# Tuning a minibinder against an iron-molybdenum cofactor biosynthesis protein

The target is a dinitrogenase iron-molybdenum cofactor biosynthesis protein from Bacillota, or possibly one domain of it.

Target sequence: MRIAVAVDGEIIAAHFGRCEKYLIYDIECSNIISKKVIPNPGHTPGFLPQFLHDMGVNCLIAGGMGIRAQELFSRRGIDVVLGANGPADRAVDNFIKGKLKPGVYENTCSRGEDHDCSHHPGEKKK

Starting binder, a three-helix design of 66 residues: SEEEEEAEEEFYSDEDFDRLIAFLELMFEEFPEFFKDPRELARIKAKYKRRLERLKRRRAARRAAQ

Predicted starting complex, target first:
């Protein structure tokens, strides 16, 4: 399993696309076996989901992400954990222990289909 | 969507484009182990090289039009 964490330094960044770098963790048998650093390529919201998919990333942990970006990650089969904060190593350990769960995260003005301004419910209708 | 990805790629500034090239070169040269199958790595490199060539042509065309 491969997990990416959007970070500023070693702390989870508030937005997945406006971070300094990504930490890439390889997990086997509930153990971190590798931790690598890759720079943020910059202004790449459509490019990054495809590239992380091609690298075999299974999950991204970040503070926040807009709904459109969540859809792009979902299309690539990449789970997201949002609302995370604090040290990246701690978040990854919590994820391994099942204390952090992937999901769909919203900041929409409403929950209704006709009331969403930019909501795309494709994930929920599989 | 593919259309959204292509539109975003066309909107790159020169600085964004340079950072993207450098990022990809770094990833393929320093972290080949992220790509376990050598044939898969070659296919992925070829995919991104084609995208970069298209972006370079568009960037050159924009400069020539100025």
């Amino acid at each position: 399993m491969r997990i990416a964490v959007a970070v500023d330094g070693e702390i989870i960044a508030a937005h997945f696309g406006r971070c300094e770098k990504y930490l890439i963790y390889d997990i086997e048998c509930s153990n971190i076996i590798s931790k690598k650093v890759i720079p943020n390529p910059g202004h790449t919201p459509g490019f990054l989901p495809q590239f992380l998919h091609d690298m075999g990333v299974n999950c991204l942990i970040a503070g926040g992400m807009g709904i459109r970006a969540q859809e792009l990650f979902s299309r690539r089969g990449i789970d997201v954990v949002l609302g995370a904060n604090g040290p990246a190593d701690r978040a990854v350990d919590n994820f391994i222990k099942g204390k952090l769960k992937p999901g769909v995260y919203e900041n929409t003005c409403s929950r209704g289909e006709d009331h969403d301004c930019s909501h795309h419910p494709g994930e929920k209708k599989k | 969507s593919e259309e959204e990805e292509e539109a975003e790629e066309e909107f790159y500034s020169d600085e964004d484009f340079d950072r993207l090239i450098a990022f990809l070169e770094l990833m393929f040269e320093e972290f080949p182990e992220f790509f376990k199958d050598p044939r898969e790595l070659a296919r992925i490199k070829a995919k991104y090289k084609r995208r970069l060539e298209r972006l370079k042509r568009r960037r050159a065309a924009r400069r020539a039009a100025q």

The site on the target spans strand residues (R2, I24, K36 to P39), a loop (N40 to G46) and a helix carrying F47, F51, D54 and M55. Every structure and binding outcome here is computed, not measured. Each round mutates the current lead, the best design so far.

## Round 1: F11I

Q: If I introduce F11I, does predicted binding go down?

A: Yes, it drops. F11, in the binder's helix 1, only grazes target H43, yet the isoleucine variant has no reliable pose. So light a contact doesn't explain the loss.

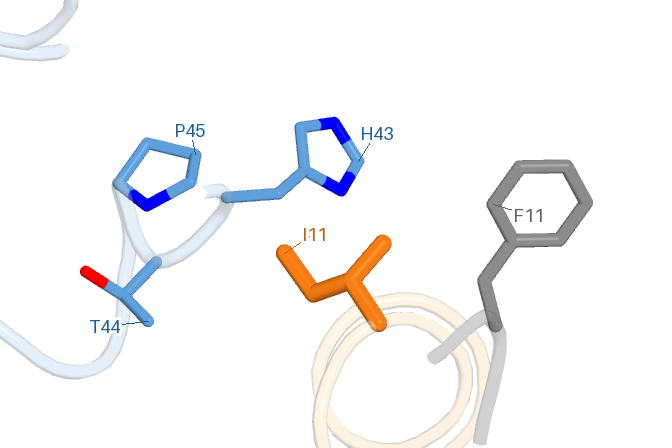
F11I overlaid on the earlier pose near target H43, T44 and P45, with the old side chain gray, the new one orange and target residues blue. Only one of the repeated predictions is pictured each time, with dashes for its possible hydrogen bonds; the description keeps to bonds found in a majority of the models.

## Round 2: F34L

Q: Is the F34L variant predicted to bind less well than the current lead?

A: Yes, less well. F34, in helix 2, rests against target R2, I24, K36 and M55, and its backbone hydrogen-bonds to R2. With leucine the pose becomes uncertain, suggesting that this patch needs the broad ring.

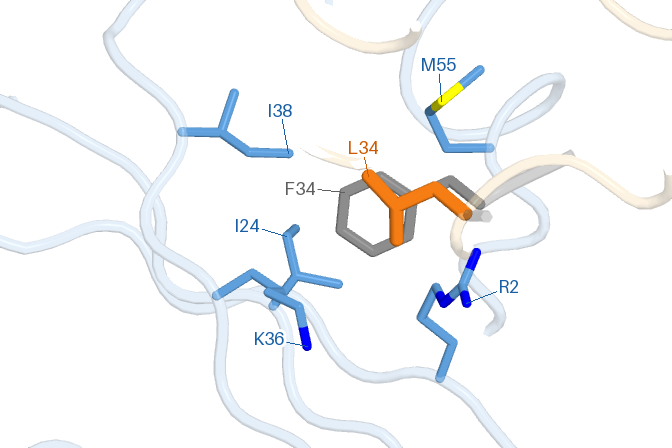
F34L beside target R2, I24, K36, I38 and M55.

## Round 3: L26Q/Y48F

Q: If we make L26Q/Y48F, do we lose predicted affinity?

A: Yes, it falls sharply. L26 (helix 2) touches target P39, while Y48 (helix 3) lies against F47 and F51 and hydrogen-bonds to D54. Phenylalanine lacks the hydroxyl for that bond, but either mutation could be why no dependable pose emerges.

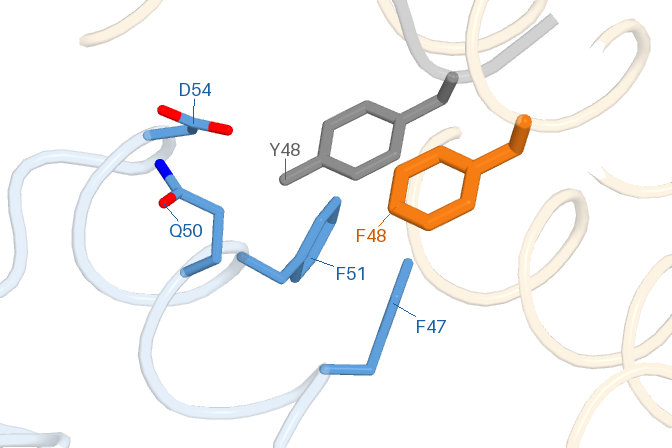
Y48F overlaid on the earlier pose near target F47, F51 and D54.

## Round 4: F23Q/F34Y

Q: Should F23Q/F34Y be considered a predicted gain-of-binding variant?

A: No, it loses a great deal, and its placement is uncertain. F23, in helix 2, normally covers target P39, P41 and F51. Both mutations add polarity at largely greasy contacts, a plausible cost that we can't apportion.

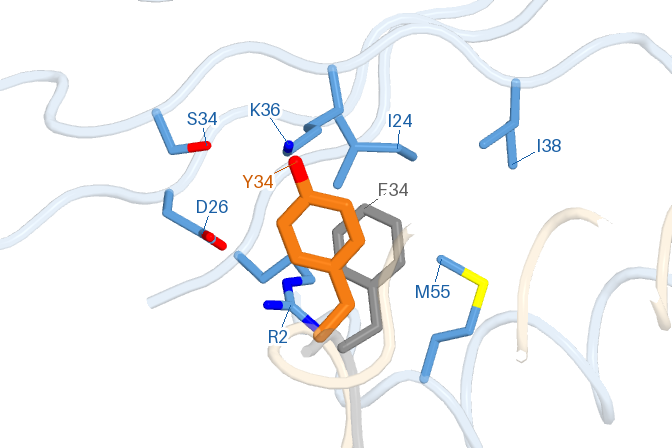
F34Y overlaid on the earlier pose near target R2, I24, K36 and M55.

## Round 5: L20F

Q: If I introduce L20F, does modelled binding go down?

A: No, it goes up, and this becomes the current lead. Position 20, in helix 2, keeps its contact with target F47. Elsewhere, binder F11 reaches T44, R19 reaches P41 and F23 reaches F47, so the larger ring may help seat its neighbours.

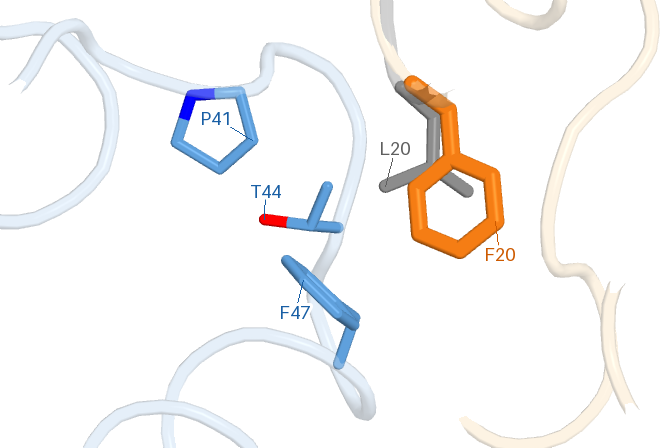
L20F beside target P41, T44 and F47.

## Round 6: L26S

Q: Would L26S be expected to bind less well than the current lead?

A: Yes, far less well. Small, polar serine replaces the leucine against target P39, and the complex has no trustworthy pose. That contact alone hardly explains so large a drop.

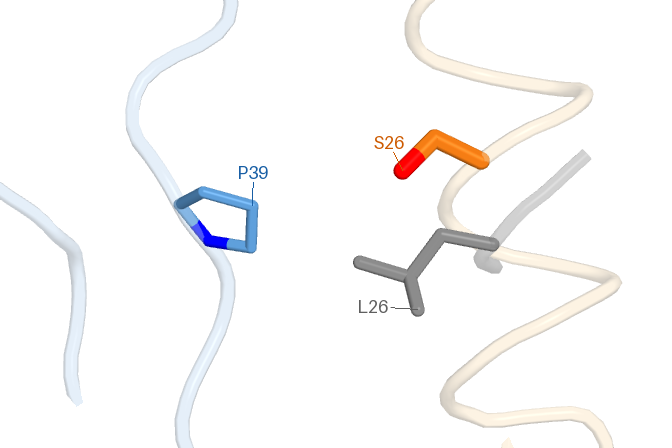
L26S beside target P39.

## Round 7: L26Y/I44H/Y48M

Q: Does L26Y/I44H/Y48M cost us predicted affinity?

A: Yes, a lot. The mutations alter L26 against target P39, I44 (helix 3) against D54, and Y48, which here hydrogen-bonds to D54 and the F51 backbone. Methionine can't replace that hydroxyl, though with three changes and no reliable pose, the cause stays open.

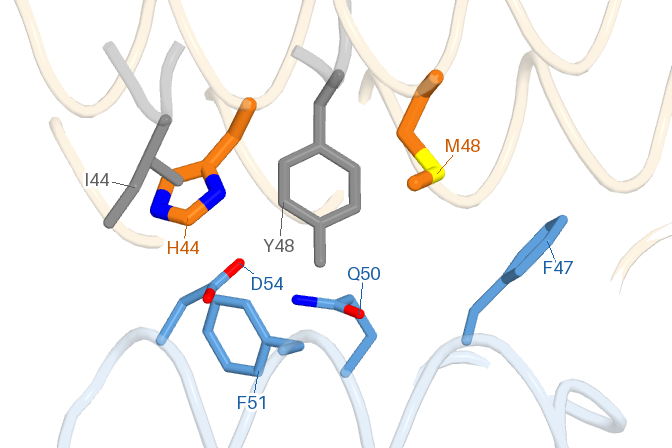
Y48M and I44H near target F47, F51 and D54.

## Round 8: M27F/F35I

Q: Does M27F/F35I count as a predicted gain in binding?

A: Yes, it gains, and both mutations carry forward. In helix 2, F27 meets target I38, F51 and M55, as methionine did. In the following loop, I35 only brushes D54 and M55, where phenylalanine sat firmly. Binder F31 picks up F51 and M55 and F20 picks up P41, while L24 and F28 leave F51 and L26 leaves P39. This round alone can't assign credit.

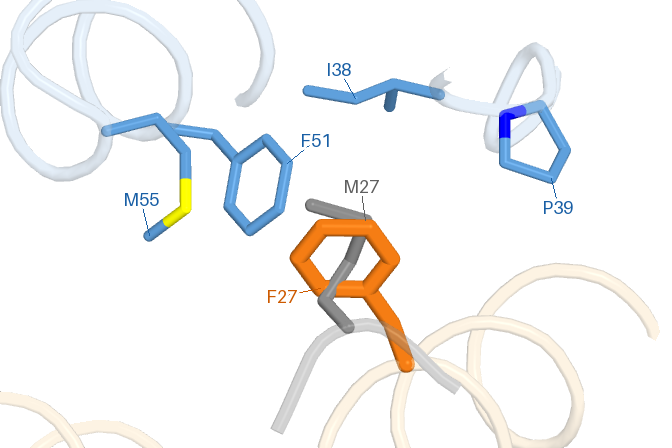
M27F beside target I38, P39, F51 and M55.

## Round 9: F34Q/I44Y

Q: If I introduce F34Q/I44Y, does computed binding go down?

A: Yes, steeply. Q34 keeps the backbone bond to target R2 and adds another hydrogen bond to it, but gives up the ring's contacts with I24, K36, I38 and M55. Y44 still touches D54, and the binder shifts. Lost nonpolar packing is the likely cost, though I44Y may contribute.

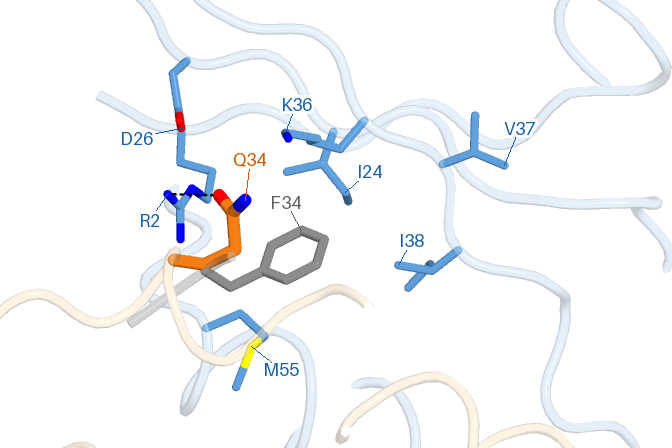
F34Q beside target R2, I24, K36, I38 and M55.

## Round 10: E40R

Q: Is E40R predicted to bind less well than the current lead?

A: Yes, less well. E40, in helix 3, has no lasting target contact, whereas arginine hydrogen-bonds to the backbone of target D54. That looks helpful, so the contacts don't account for the decline.

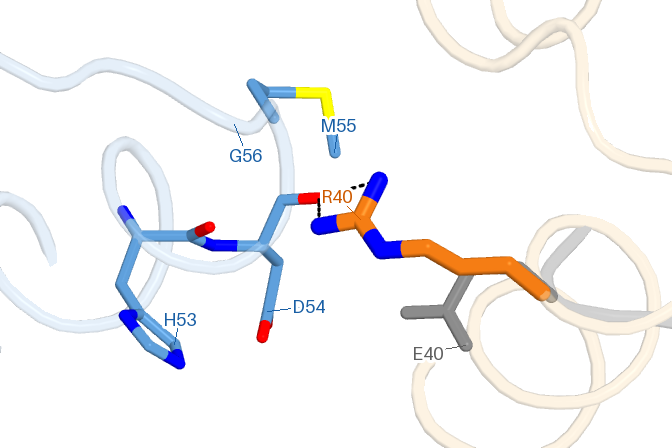
E40R near target H53, D54, M55 and G56.

## Round 11: R51P

Q: If we make R51P, do we lose modelled affinity?

A: Yes, it falls. Binder R51 just grazes target F47, and proline loses even that. Nearby contacts rearrange, with binder F27 trading M55 for P39. Proline lacks a backbone NH and may distort helix 3.

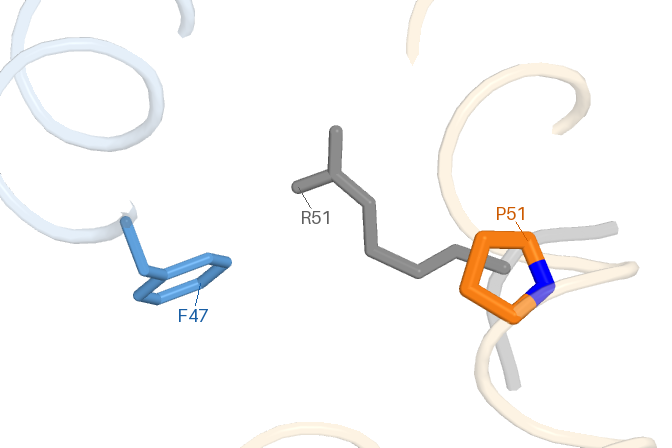
R51P near target F47.

## Round 12: F27M

Q: Should F27M be considered a predicted gain-of-binding variant?

A: Yes, it gains and becomes the current lead. M27 touches target I38 and F51 but not M55, and binder L26 returns to P39. Flexible methionine may fit this spot more easily. The design now differs from the round 5 lead only by F35I, which points to that mutation as the useful half of round 8.

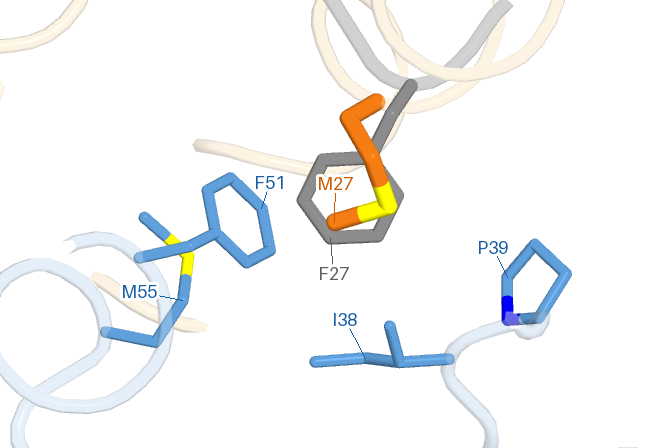
F27M beside target I38, P39, F51 and M55.

## Round 13: D16Q/F20W

Q: If I introduce D16Q/F20W, does predicted binding go down?

A: Yes, heavily. Q16, in helix 2, loses aspartate's faint contact with target H43. W20 meets P41, T44 and F47 just as phenylalanine does. Tryptophan may be too bulky, but the contacts reveal no clear cause.

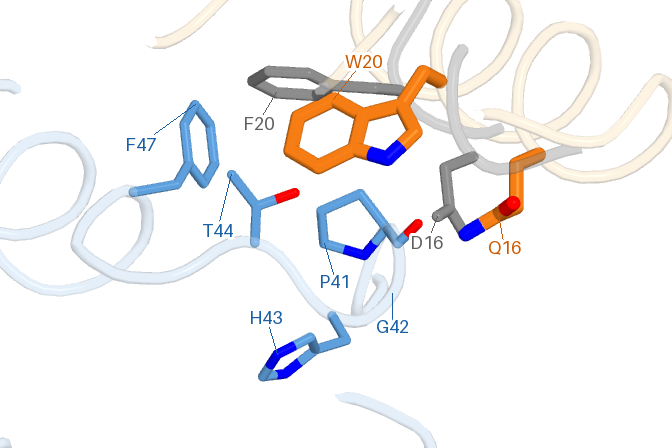
F20W and D16Q near target P41, H43, T44 and F47.

## Round 14: E8D/F20Y/R51A

Q: Would E8D/F20Y/R51A be expected to bind less well than the current lead?

A: Yes, less well. Y20 keeps the ring's contacts and adds a hydrogen bond to target T44. The shorter D8 (helix 1) loses a light touch on P45 and G46, and A51 one on F47. Whichever mutation is responsible, the new bond doesn't offset it.

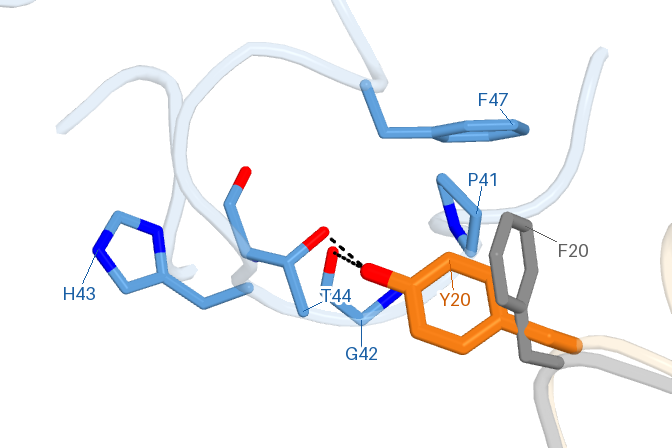
F20Y beside target P41, T44 and F47.

## Round 15: L26G

Q: If we make L26G, do we lose predicted affinity?

A: No, it stays about level, and the current lead stands. Glycine gives up the contact with target P39, which therefore seems dispensable here. Serine's large loss came in an earlier lead, and the contacts don't explain the difference.

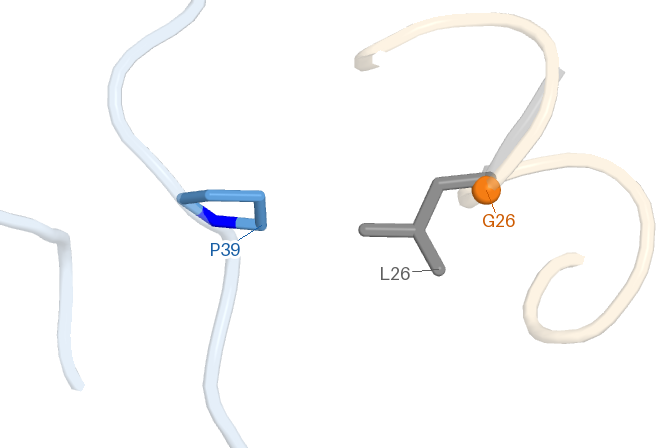
L26G beside target P39.

## Round 16: E8M/Y48L/R51M

Q: Is E8M/Y48L/R51M a gain-of-binding variant in the predictions?

A: No, it loses badly. M51 settles against target F47, but M8 loses its slight contact with the target loop, and L48 loses F47, F51 and the hydrogen bond to D54. Removing the tyrosine is the likeliest cause, though it isn't tested alone.

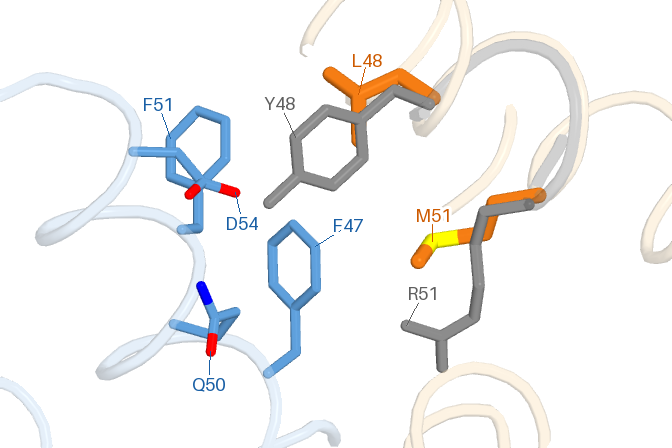
Y48L and R51M near target F47, F51 and D54.

## Round 17: F20L/F28L/E40R

Q: If I introduce F20L/F28L/E40R, does modelled binding go down?

A: No, it goes up, and all three carry forward. L20 keeps target T44 and F47 but releases P41, and R40 again bonds to the D54 backbone. Position 28, in helix 2, has no lasting contact before or after. Binder L24 gains F47 while F23 leaves I38. Rounds 5 and 10 favored F20 and E40, so either F28L or the changed context may be decisive.

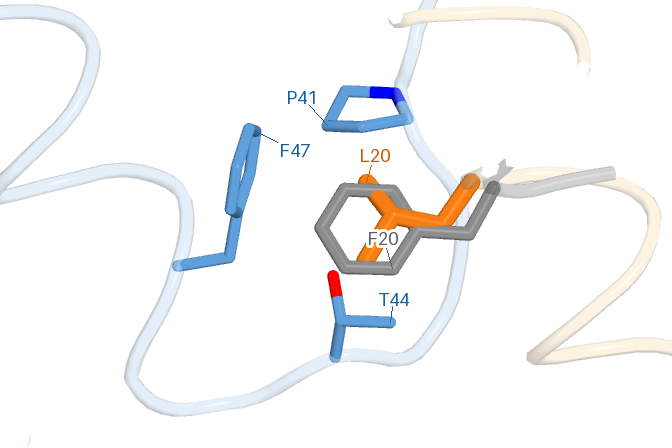
F20L beside target P41, T44 and F47.

## Round 18: Y12S/F23H

Q: Is Y12S/F23H predicted to bind less well than the current lead?

A: Yes, far less well. S12, in the loop after helix 1, loses tyrosine's contact with target T44. H23 retains P39, P41, F47 and F51 and adds a hydrogen bond to the P39 backbone. Burying polar histidine there may be costly, but Y12S could matter too.

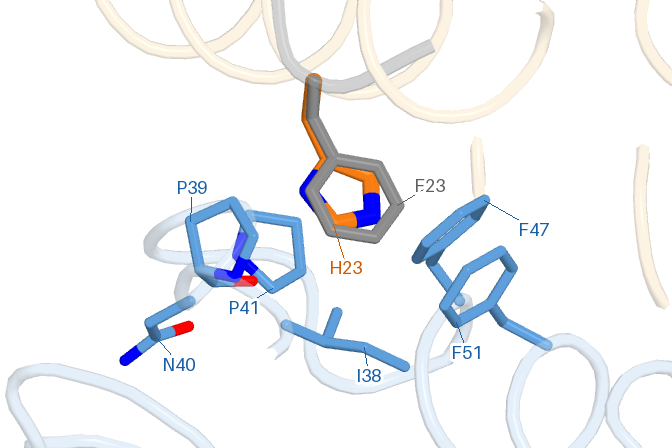
F23H beside target P39, P41, F47 and F51.

## What this target wants from a binder

The best design comes from round 17 and differs from the start by F28L/F35I/E40R. It is predicted to bind far better, with a confidently modelled interface.

Final sequence: SEEEEEAEEEFYSDEDFDRLIAFLELMLEEFPEFIKDPRRLARIKAKYKRRLERLKRRRAARRAAQ

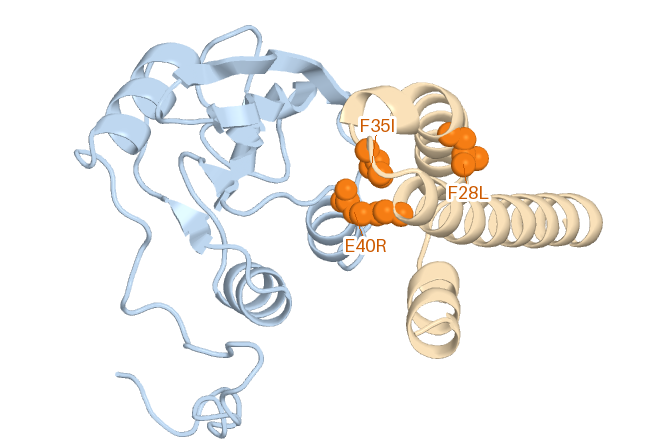
The final complex, with the target pale blue, the binder pale orange and side chains that differ from the start as orange spheres.

The predictions favor a nonpolar face on helix 2: F23 over target P39, P41, F47 and F51, methionine at 27 against I38 and F51, and F34 across R2, I24, K36, I38 and M55. Position 20 takes leucine or phenylalanine against F47, depending on context, and isoleucine is preferred to phenylalanine at 35.

From helix 3, they favor Y48, whose ring meets target F47 and F51 while its hydroxyl bonds to D54, with binder K47 forming a salt bridge to the same aspartate. Every variant replacing F23 or Y48 fares much worse, though always alongside other mutations.

The predictions argue against shrinking F34, adding polarity at 23 or 34, isoleucine at 11, serine at 26 and proline at 51. An extra hydrogen bond is no guarantee of improvement, and mutations such as E40R need rechecking whenever the surrounding design changes.